A binder for this site on the TerB family tellurite resistance protein of a Myxococcales bacterium faced a mixed chemical problem. The surface was largely helical, with aliphatic and aromatic groups lying close to acidic and basic side chains, so any nonpolar surface had to be buried without stranding a neighbouring charge.

The target sequence was: MSRKPPSTSTIQQPMTDEDRVDLGAIAFVFLACSELTDCDLSSAEMGAIVSRIHTWLPVGDEPAVERALRAAVAEYEALETAEARLDQLGAHAARLRARLNHEQRTRIITDLITIAEADGRVLDAERGFIEAAARTFEVDLCACDPRASDPRACS

The starting binder, a minibinder of 69 residues, was: QRRRSAREYARYIFRLVLRLLESDDFEGALASGISPEELAELIEEFEDFYDDFQLFFLQRFLRRLRRRA

The two are predicted to dock like this:
Amino acid sequence: MSRKPPSTSTIQQPMTDEDRVDLGAIAFVFLACSELTDCDLSSAEMGAIVSRIHTWLPVGDEPAVERALRAAVAEYEALETAEARLDQLGAHAARLRARLNHEQRTRIITDLITIAEADGRVLDAERGFIEAAARTFEVDLCACDPRASDPRACS
Amino acid sequence: QRRRSAREYARYIFRLVLRLLESDDFEGALASGISPEELAELIEEFEDFYDDFQLFFLQRFLRRLRRRA
């Protein structure tokens, strides 16, 4: 009884929407890059997806990563057409854009590049997807990847 | 009201492109209805109703058509 706890321990830090990252939406965006570009989702790409999602959680909460990825896979598979999948991708991306700051949105793009490079080379279709994601998130692709498509596009 | 109708038409165009991409008779379907140039103009007319991922998909389709030229 010698010391009372600090009074700040009874006041929860307000949890804002900015403090809660929607891992399910992020997982869906990462999954869609491989699935909508006709790339086989390799074990290397899946491993990269899991690894990049994990970095969005500063504390080790591996069950949360597994839940987010499982939910994204289930959602993607339940959407039976490319139209429905693209509609849902747009909805997830719009919510992410609205809630993430510029640094976080840039992080999404660098994560996509890392995942696409997991097999050694980014396919042209994956590059197109990443360019569309960069426009959606208002991210300068040249700042994320100096080897992006054409150096003159950066000038 | 009019914007809702235009959005519905933009969705119809997108579904049309998807059906063309999945058709074994891709060339016959185009020849019977609309030229690649007309479809490209239609997509551009309604581009404000598509997000960037949808535009990426539509542009992949248009590039496939142009490789035949």
């Amino acid at each position: 009884m010698s010391r009372k706890p600090p009074s700040t321990s009874t006041i929860q830090q307000p949890m804002t929407d900015e403090d809660r990252v929607d891992l399910g939406a992020i997982a869906f965006v990462f999954l869609a890059c491989s699935e909508l570009t006709d790339c086989d989702l390799s074990s290397a790409e899946m491993g990269a997806i899991v690894s990049r999602i994990h970095t969005w959680l500063p504390v080790g909460d591996e069950p949360a990563v597994e839940r987010a990825l499982r939910a994204a896979v289930a959602e993607y598979e339940a959407l039976e057409t490319a139209e429905a999948r693209l509609d849902q991708l747009g909805a997830h991306a719009a919510r992410l854009r609205a809630r993430l700051n510029h640094e976080q949105r840039t992080r999404i793009i660098t994560d996509l590049i890392t995942i696409a490079e997991a097999d050694g080379r980014v396919l042209d279709a994956e590059r197109g997807f990443i360019e569309a994601a960069a426009r959606t998130f208002e991210v300068d692709l040249c700042a994320c990847d100096p080897r992006a498509s054409d150096p003159r596009a950066c000038s | 009201q009019r914007r809702r109708s235009a959005r519905e038409y933009a969705r119809y165009i997108f579904r049309l492109v998807l059906r063309l991409l999945e058709s074994d008779d891709f060339e016959g379907a185009l020849a019977s209805g609309i030229s690649p140039e007309e479809l490209a103009e239609l997509i551009e007319e309604f581009e404000d109703f598509y997000d960037d991922f949808q535009l990426f998909f539509l542009q992949r389709f248009l590039r496939r058509l142009r490789r035949r030229a």

All structures, and all verdicts on whether binding rose, fell or held, came from computation rather than measurement. The starting model presented the binder's first and fourth helices to the target. Each design was built on the best one so far, the incumbent, and compared with it. Replaced residues always belonged to the binder, and the partners they touched to the target.

The first design combined L18F and F56L. Leu18, in the first helix, had rested against the target's Ala82 and Glu83, and Phe56, in the fourth, against Gly128 and Phe129. This binder was predicted to be weaker than the incumbent. Phe18 kept the same partners, while Leu56 traded Phe129 for Ala132. Extra bulk at 18 or the lost aromatic contact at 56 could have been responsible.

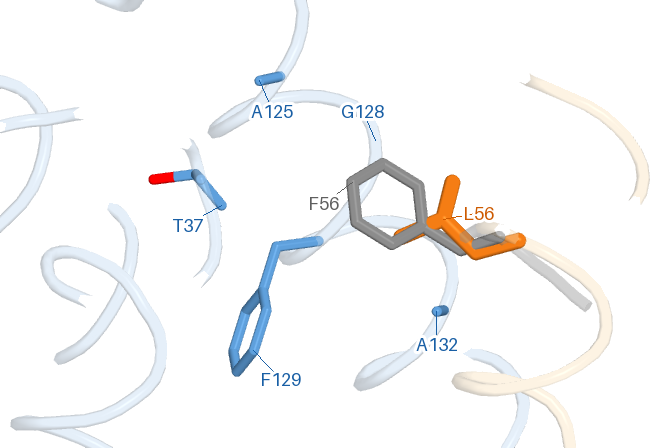
F56L is shown with the target's Gly128, Phe129 and Ala132, with the old side chain gray, the new one orange and target residues blue. These views use one predicted model apiece and draw its polar contacts as dashes; the text counts only contacts that most of the models share.

Next came D51L, F53Y and F57K. Asp51, in a loop, had grazed Gly90. In the fourth helix, Phe53 had nestled among the target's Leu89, Ala93, Phe129, Ala132, Ala133 and Thr136, and Phe57 had leaned on Leu86. Predicted binding strength fell far below the incumbent's. No reliable bound arrangement emerged, perhaps because a hydroxyl and a charged amine were costly to desolvate in nonpolar surroundings.

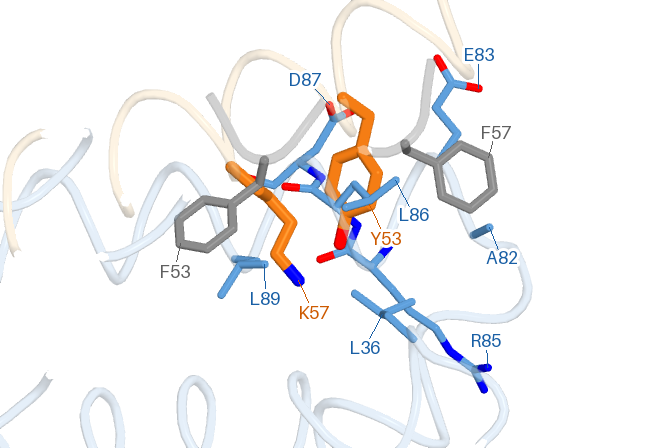
F53Y and F57K are overlaid on the earlier design's pose, with target residues including Leu36, Leu86 and Leu89.

F53Y was then paired with F56I, altering both the ring in that hydrophobic pocket and the ring beside Gly128 and Phe129. The variant behaved in the model as a severely compromised binder, again without a dependable pose. Tyr53 was common to both losses, which suggested a pocket ill suited to a hydroxyl, although the β-branched Ile56 might also have strained the helix.

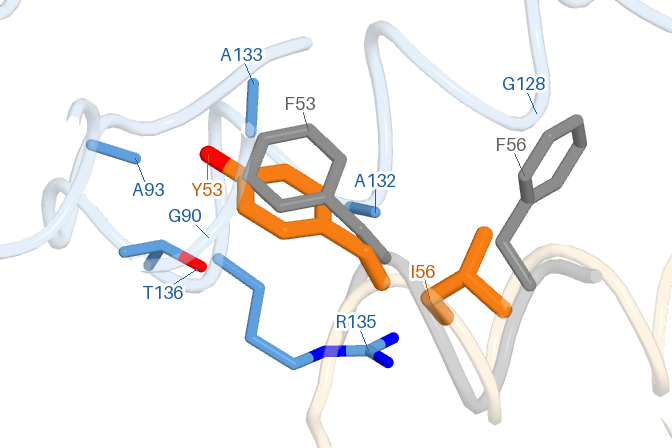
F53Y and F56I are shown with target residues including Ala93, Gly128, Ala132 and Thr136.

L18R and D52W replaced the leucine facing Ala82 and Glu83 and a fourth-helix aspartate that touched Ala132 and formed a salt bridge with Arg135. Together they greatly impaired predicted binding. The complex could not be modelled with confidence. A nonpolar contact had become charged and an ion pair had been removed, and either might have mattered.

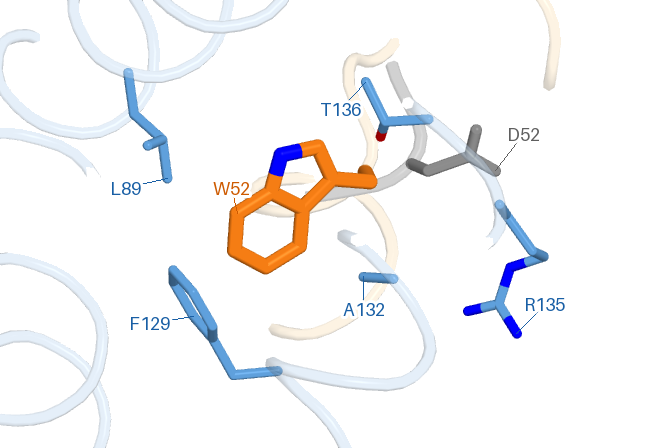
D52W is superposed on the earlier design's pose, with the target's Ala132, Arg135 and Thr136.

D52E altered the same aspartate, alongside R60T. Arg60, farther along the fourth helix, had hydrogen-bonded to the backbone of the target's Leu36 and paired with its Asp38. The computed verdict was a probable gain in affinity, and this design became the incumbent. Glu52 retained Ala132 and the bridge to Arg135, whereas Thr60 found no lasting partner. The contacts did not explain the gain, though glutamate generally suits a helix better than aspartate.

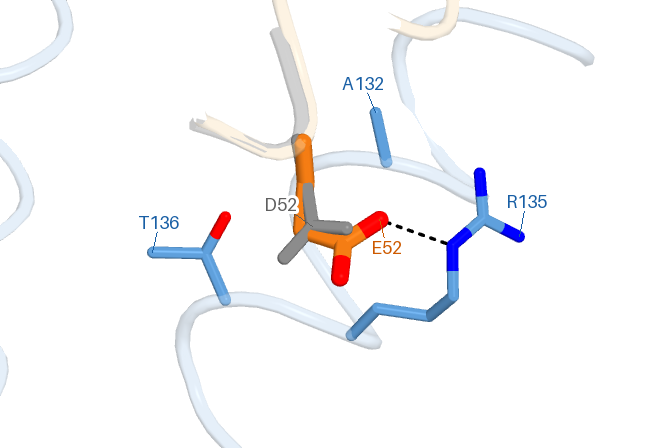
D52E is shown with the target's Ala132, Arg135 and Thr136.

The next design carried R2S, S23A and F57A. Neither Arg2, in a loop, nor Ser23, in the first helix, had engaged the target, while Phe57 now lay against Leu36 and Leu86. This binder was predicted to be stronger and took over as incumbent. Ser2 and Ala23 stayed clear of the target, Ala57 only brushed Leu86, and the binder's Arg11 came to rest on Glu83. Removing the ring may have let the helices settle differently, or the alanines may have steadied them.

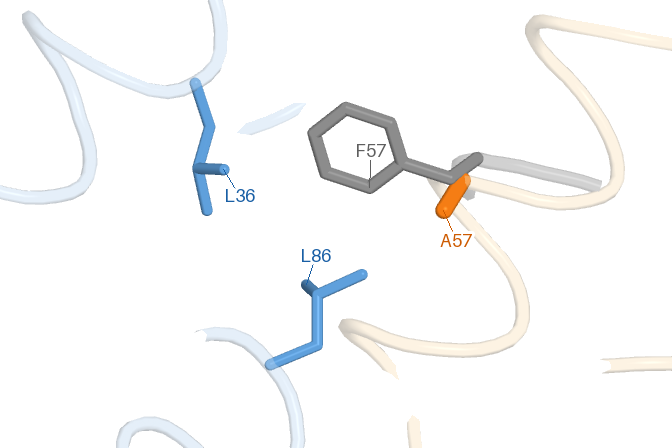
F57A is shown with the target's Leu36 and Leu86.

L18D and F53W changed the leucine, by now touching Ala82, Glu83 and Leu86, and the pocket phenylalanine. Binding strength was computed to be much lower than the incumbent's. Trp53 kept the pocket contacts and added a hydrogen bond to Thr136. Asp18 hydrogen-bonded to the backbone of Ala82 and Glu83, but left Leu86 and brought its charge close to that of Glu83. The binder's Arg11 also lost the salt bridges it had been making to Glu83 and Asp87. Repulsion plausibly outweighed the new hydrogen bonds, though the larger indole could have contributed.

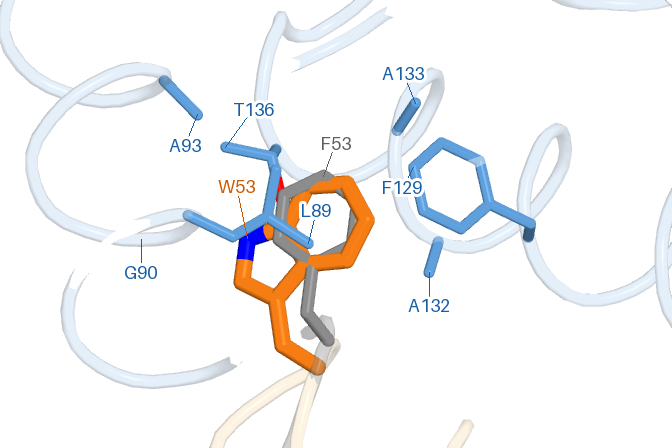
F53W is shown with target residues including Leu89, Ala93, Phe129 and Thr136.

R11H, R15H and F56L followed. Both first-helix arginines had paired with the target's Glu83, Arg11 also with Asp87, and Phe56 had covered Ala125, Gly128 and Phe129. The variant was modelled as a much poorer binder. His11 scarcely reached Glu83, His15 offered it a hydrogen bond in place of an ion pair, Leu56 gave up Ala125, and the binder's Phe53 slipped from Ala93. Short and mostly neutral, histidine was probably a poor substitute opposite these carboxylates.

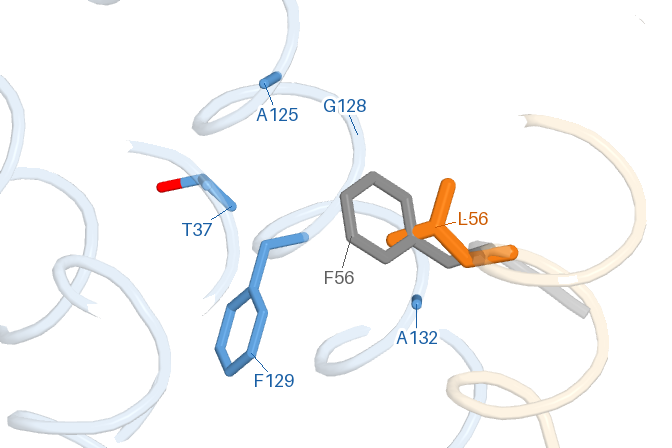
F56L is shown with the target's Ala125, Gly128 and Phe129.

F14R and E22I both lay in the first helix, where Phe14 had pressed on Glu83 and Leu86, and Glu22 had touched Ala82 and hydrogen-bonded to its backbone. Their introduction sharply reduced predicted binding. Ile22 made only glancing contact with Ala82. Arg14 bridged to the target's Asp87 and the binder's Arg64 to Asp38, but Arg11 lost both its acidic partners. The new ion pairs apparently did not repay what had been disrupted.

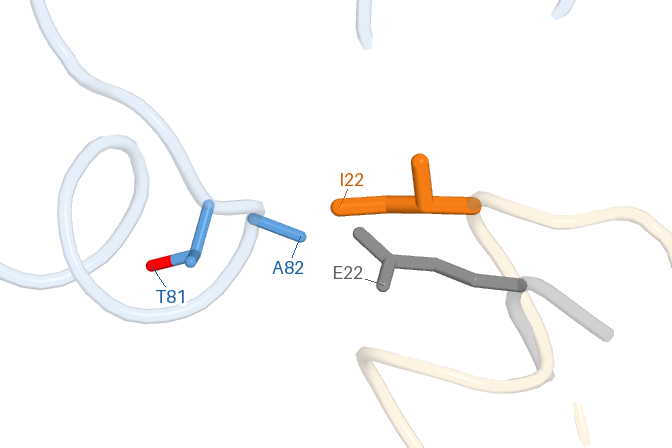
E22I is shown with the target's Thr81 and Ala82.

F14Y, E52W and Q54R were tried together. Phe14 had met Glu83 and Leu86, Glu52 lay against Ala132 and Arg135 without a steady salt bridge, and Gln54, in the fourth helix, had hydrogen-bonded to Asp87. The prediction was a likely loss of affinity. Tyr14 merely skimmed the target, Trp52 extended to Thr136, and Arg54 paired with Asp87, while the binder's Arg11 again lost its bridges. As with Arg14, a second arginine at Asp87 may have displaced the first.

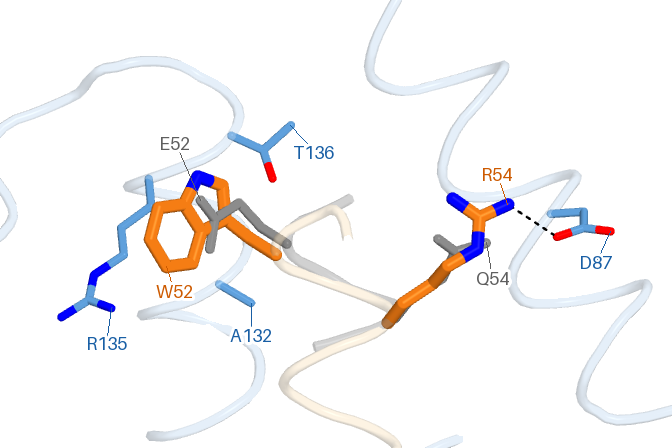
E52W and Q54R are shown with the target's Asp87, Ala132, Arg135 and Thr136.

F14L and L20Y replaced the same phenylalanine beside Glu83 and Leu86 and a first-helix leucine with no target partner. The resulting binder was predicted to outperform the incumbent and succeeded it. Neither new side chain held a steady target contact, but the binder's Glu22 gained one with Thr81. A smaller, nonpolar residue at 14 may have seated the helix better without disturbing Arg11, though an effect of Tyr20 on the fold was equally possible.

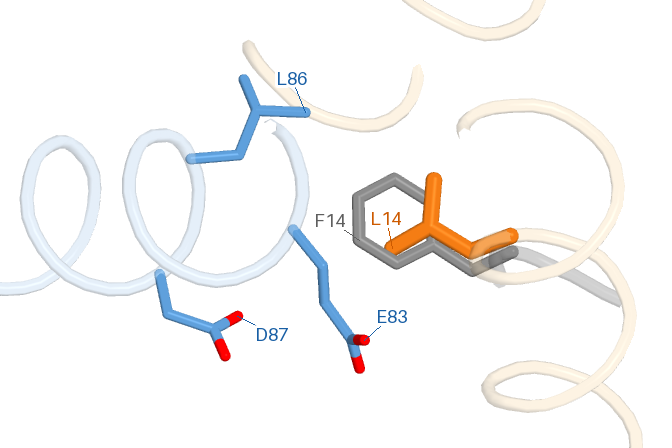
F14L is shown with the target's Glu83, Leu86 and Asp87.

Q54V and T60D exchanged the glutamine bonded to Asp87 and a threonine that had no regular partner. Modelled binding strength dropped far below the incumbent's. Val54 just reached Leu86, Asp60 just reached Ala125, and the binder's Ala57 settled on Leu86. Valine could not donate the hydrogen bond to Asp87, which offered one likely explanation.

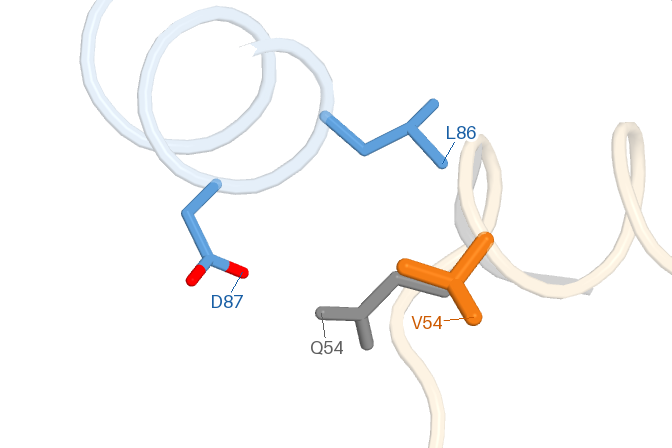
Q54V is shown with the target's Leu86 and Asp87.

T60D appeared again with E38R, in the binder's third helix, and R68A, in its fourth. None of the three old residues had held on to the target. The variant behaved computationally much like the incumbent, which was retained. Asp60 again grazed Ala125, and the other two remained unengaged. Since Asp60 was tolerated here, the preceding loss was probably due to Q54V.

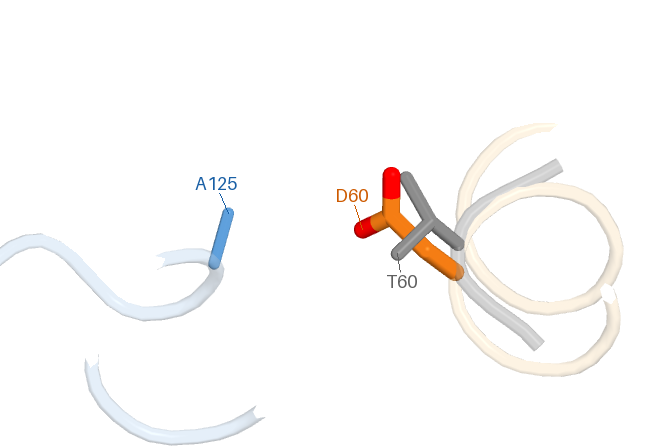
T60D is shown with the target's Ala125.

R11K and L18I were chemically conservative replacements of the arginine bridging Glu83 and Asp87 and the leucine against Ala82, Glu83 and Leu86. Introduced together, they severely impaired predicted binding. No trustworthy pose was obtained. Lysine lacks the broad guanidinium that can span two carboxylates, and isoleucine branches closer to the backbone, so shape may have mattered even with charge and hydrophobicity preserved.

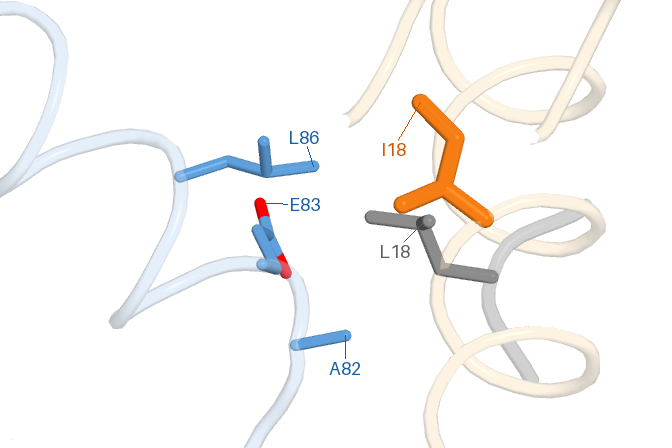
L18I is overlaid on the earlier design's pose, with the target's Ala82, Glu83 and Leu86.

L21S and F56A shortened a first-helix leucine that had no target contact and the ring now spanning Thr37, Ala125, Gly128 and Phe129. The calculation suggested no real difference in affinity, and the incumbent stayed. Ser21 remained free, and Ala56 still touched Gly128 and Phe129. Elsewhere, the binder's Phe53 exchanged Thr136 for Gly90, Thr60 met Ala125, and Glu22 lost Thr81 and its hydrogen bond. The ring at 56 thus seemed dispensable, so its removal alone was unlikely to explain the earlier losses.

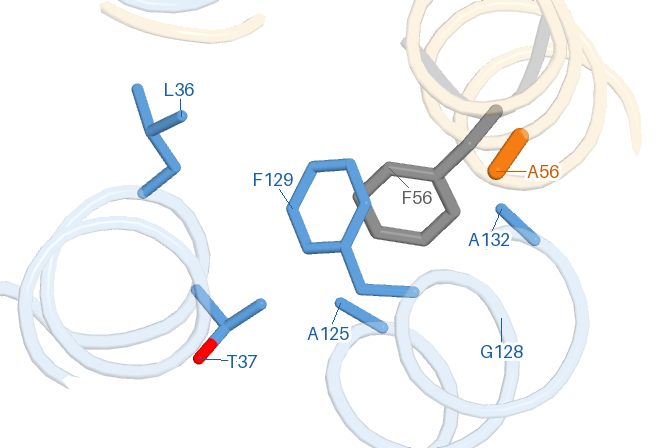
F56A is shown with the target's Thr37, Ala125, Gly128 and Phe129.

R11Y and L18M revisited the arginine paired with Glu83 and Asp87 and the leucine on Ala82, Glu83 and Leu86. This binder was predicted to be weaker than the incumbent. Met18 preserved the leucine's contacts, but Tyr11 only lay against Glu83. The binder's Arg15 lost its salt bridge too, and Glu22 lost Thr81 and its bond to Ala82. Weaker charge pairing was the likeliest cause.

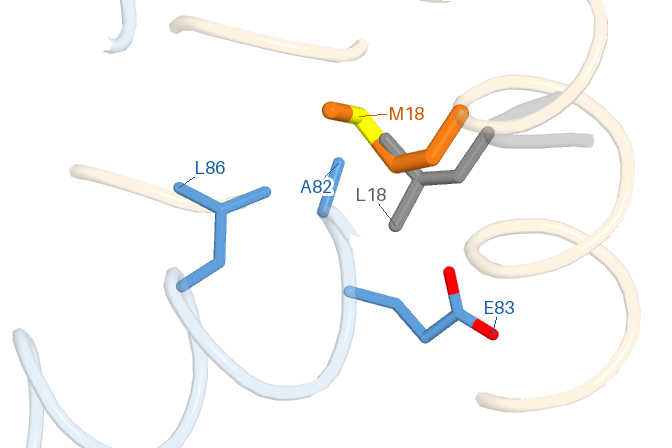
L18M is shown with the target's Ala82, Glu83 and Leu86.

L18F and E52K changed that leucine and the glutamate resting on Ala132 and Arg135. Predicted binding strength was far lower than the incumbent's, and the model gave no credible pose. Lys52 would have set a positive charge beside the target's Arg135, possibly compounding a poor fit of the ring at 18.

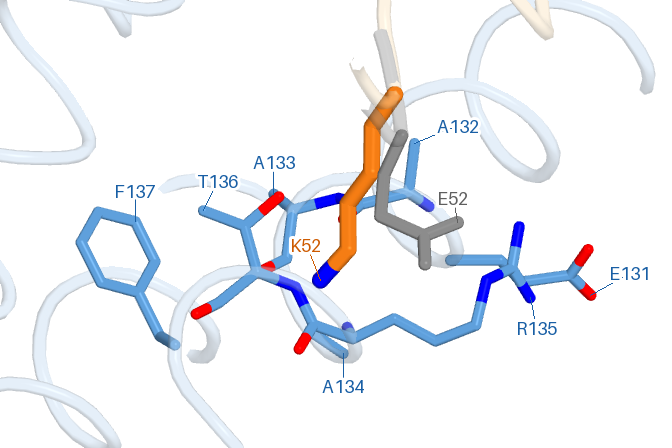
E52K is superposed on the earlier design's pose, with target residues including Ala132, Arg135 and Thr136.

The best design overall was therefore the one completed by F14L and L20Y, which also carried D52E, R60T, R2S, S23A and F57A. It was predicted to bind far better than the starting design, through a confidently modelled interface.

Its sequence was: QSRRSAREYARYILRLVLRYLEADDFEGALASGISPEELAELIEEFEDFYDEFQLFALQTFLRRLRRRA

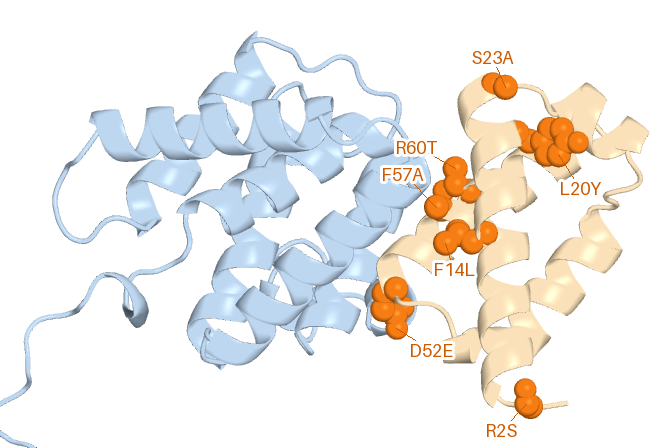
The final complex is shown with the target pale blue, the binder pale orange and the side chains that differ from the start as orange spheres.

The predictions favored a binder that answered the target's Glu83 and Asp87 with arginines at 11 and 15 and a hydrogen-bonding glutamine at 54. They favored leucine at 18 against Ala82, Glu83 and Leu86, with Glu22 beside Thr81 and Ala82, and phenylalanine at 53 in the pocket running from Leu89 to Thr136. An acidic residue suited position 52, next to Arg135. Position 56 accepted alanine as well as phenylalanine, position 60 needed no salt bridge, and the better designs had shed their rings at 14 and 57. Because replacements always came in groups, these preferences remained inferences. The models argued against charge or altered shape at 18, a hydroxyl or larger ring at 53, a positive charge at 52, and any change that drew Arg11 away from its acidic partners.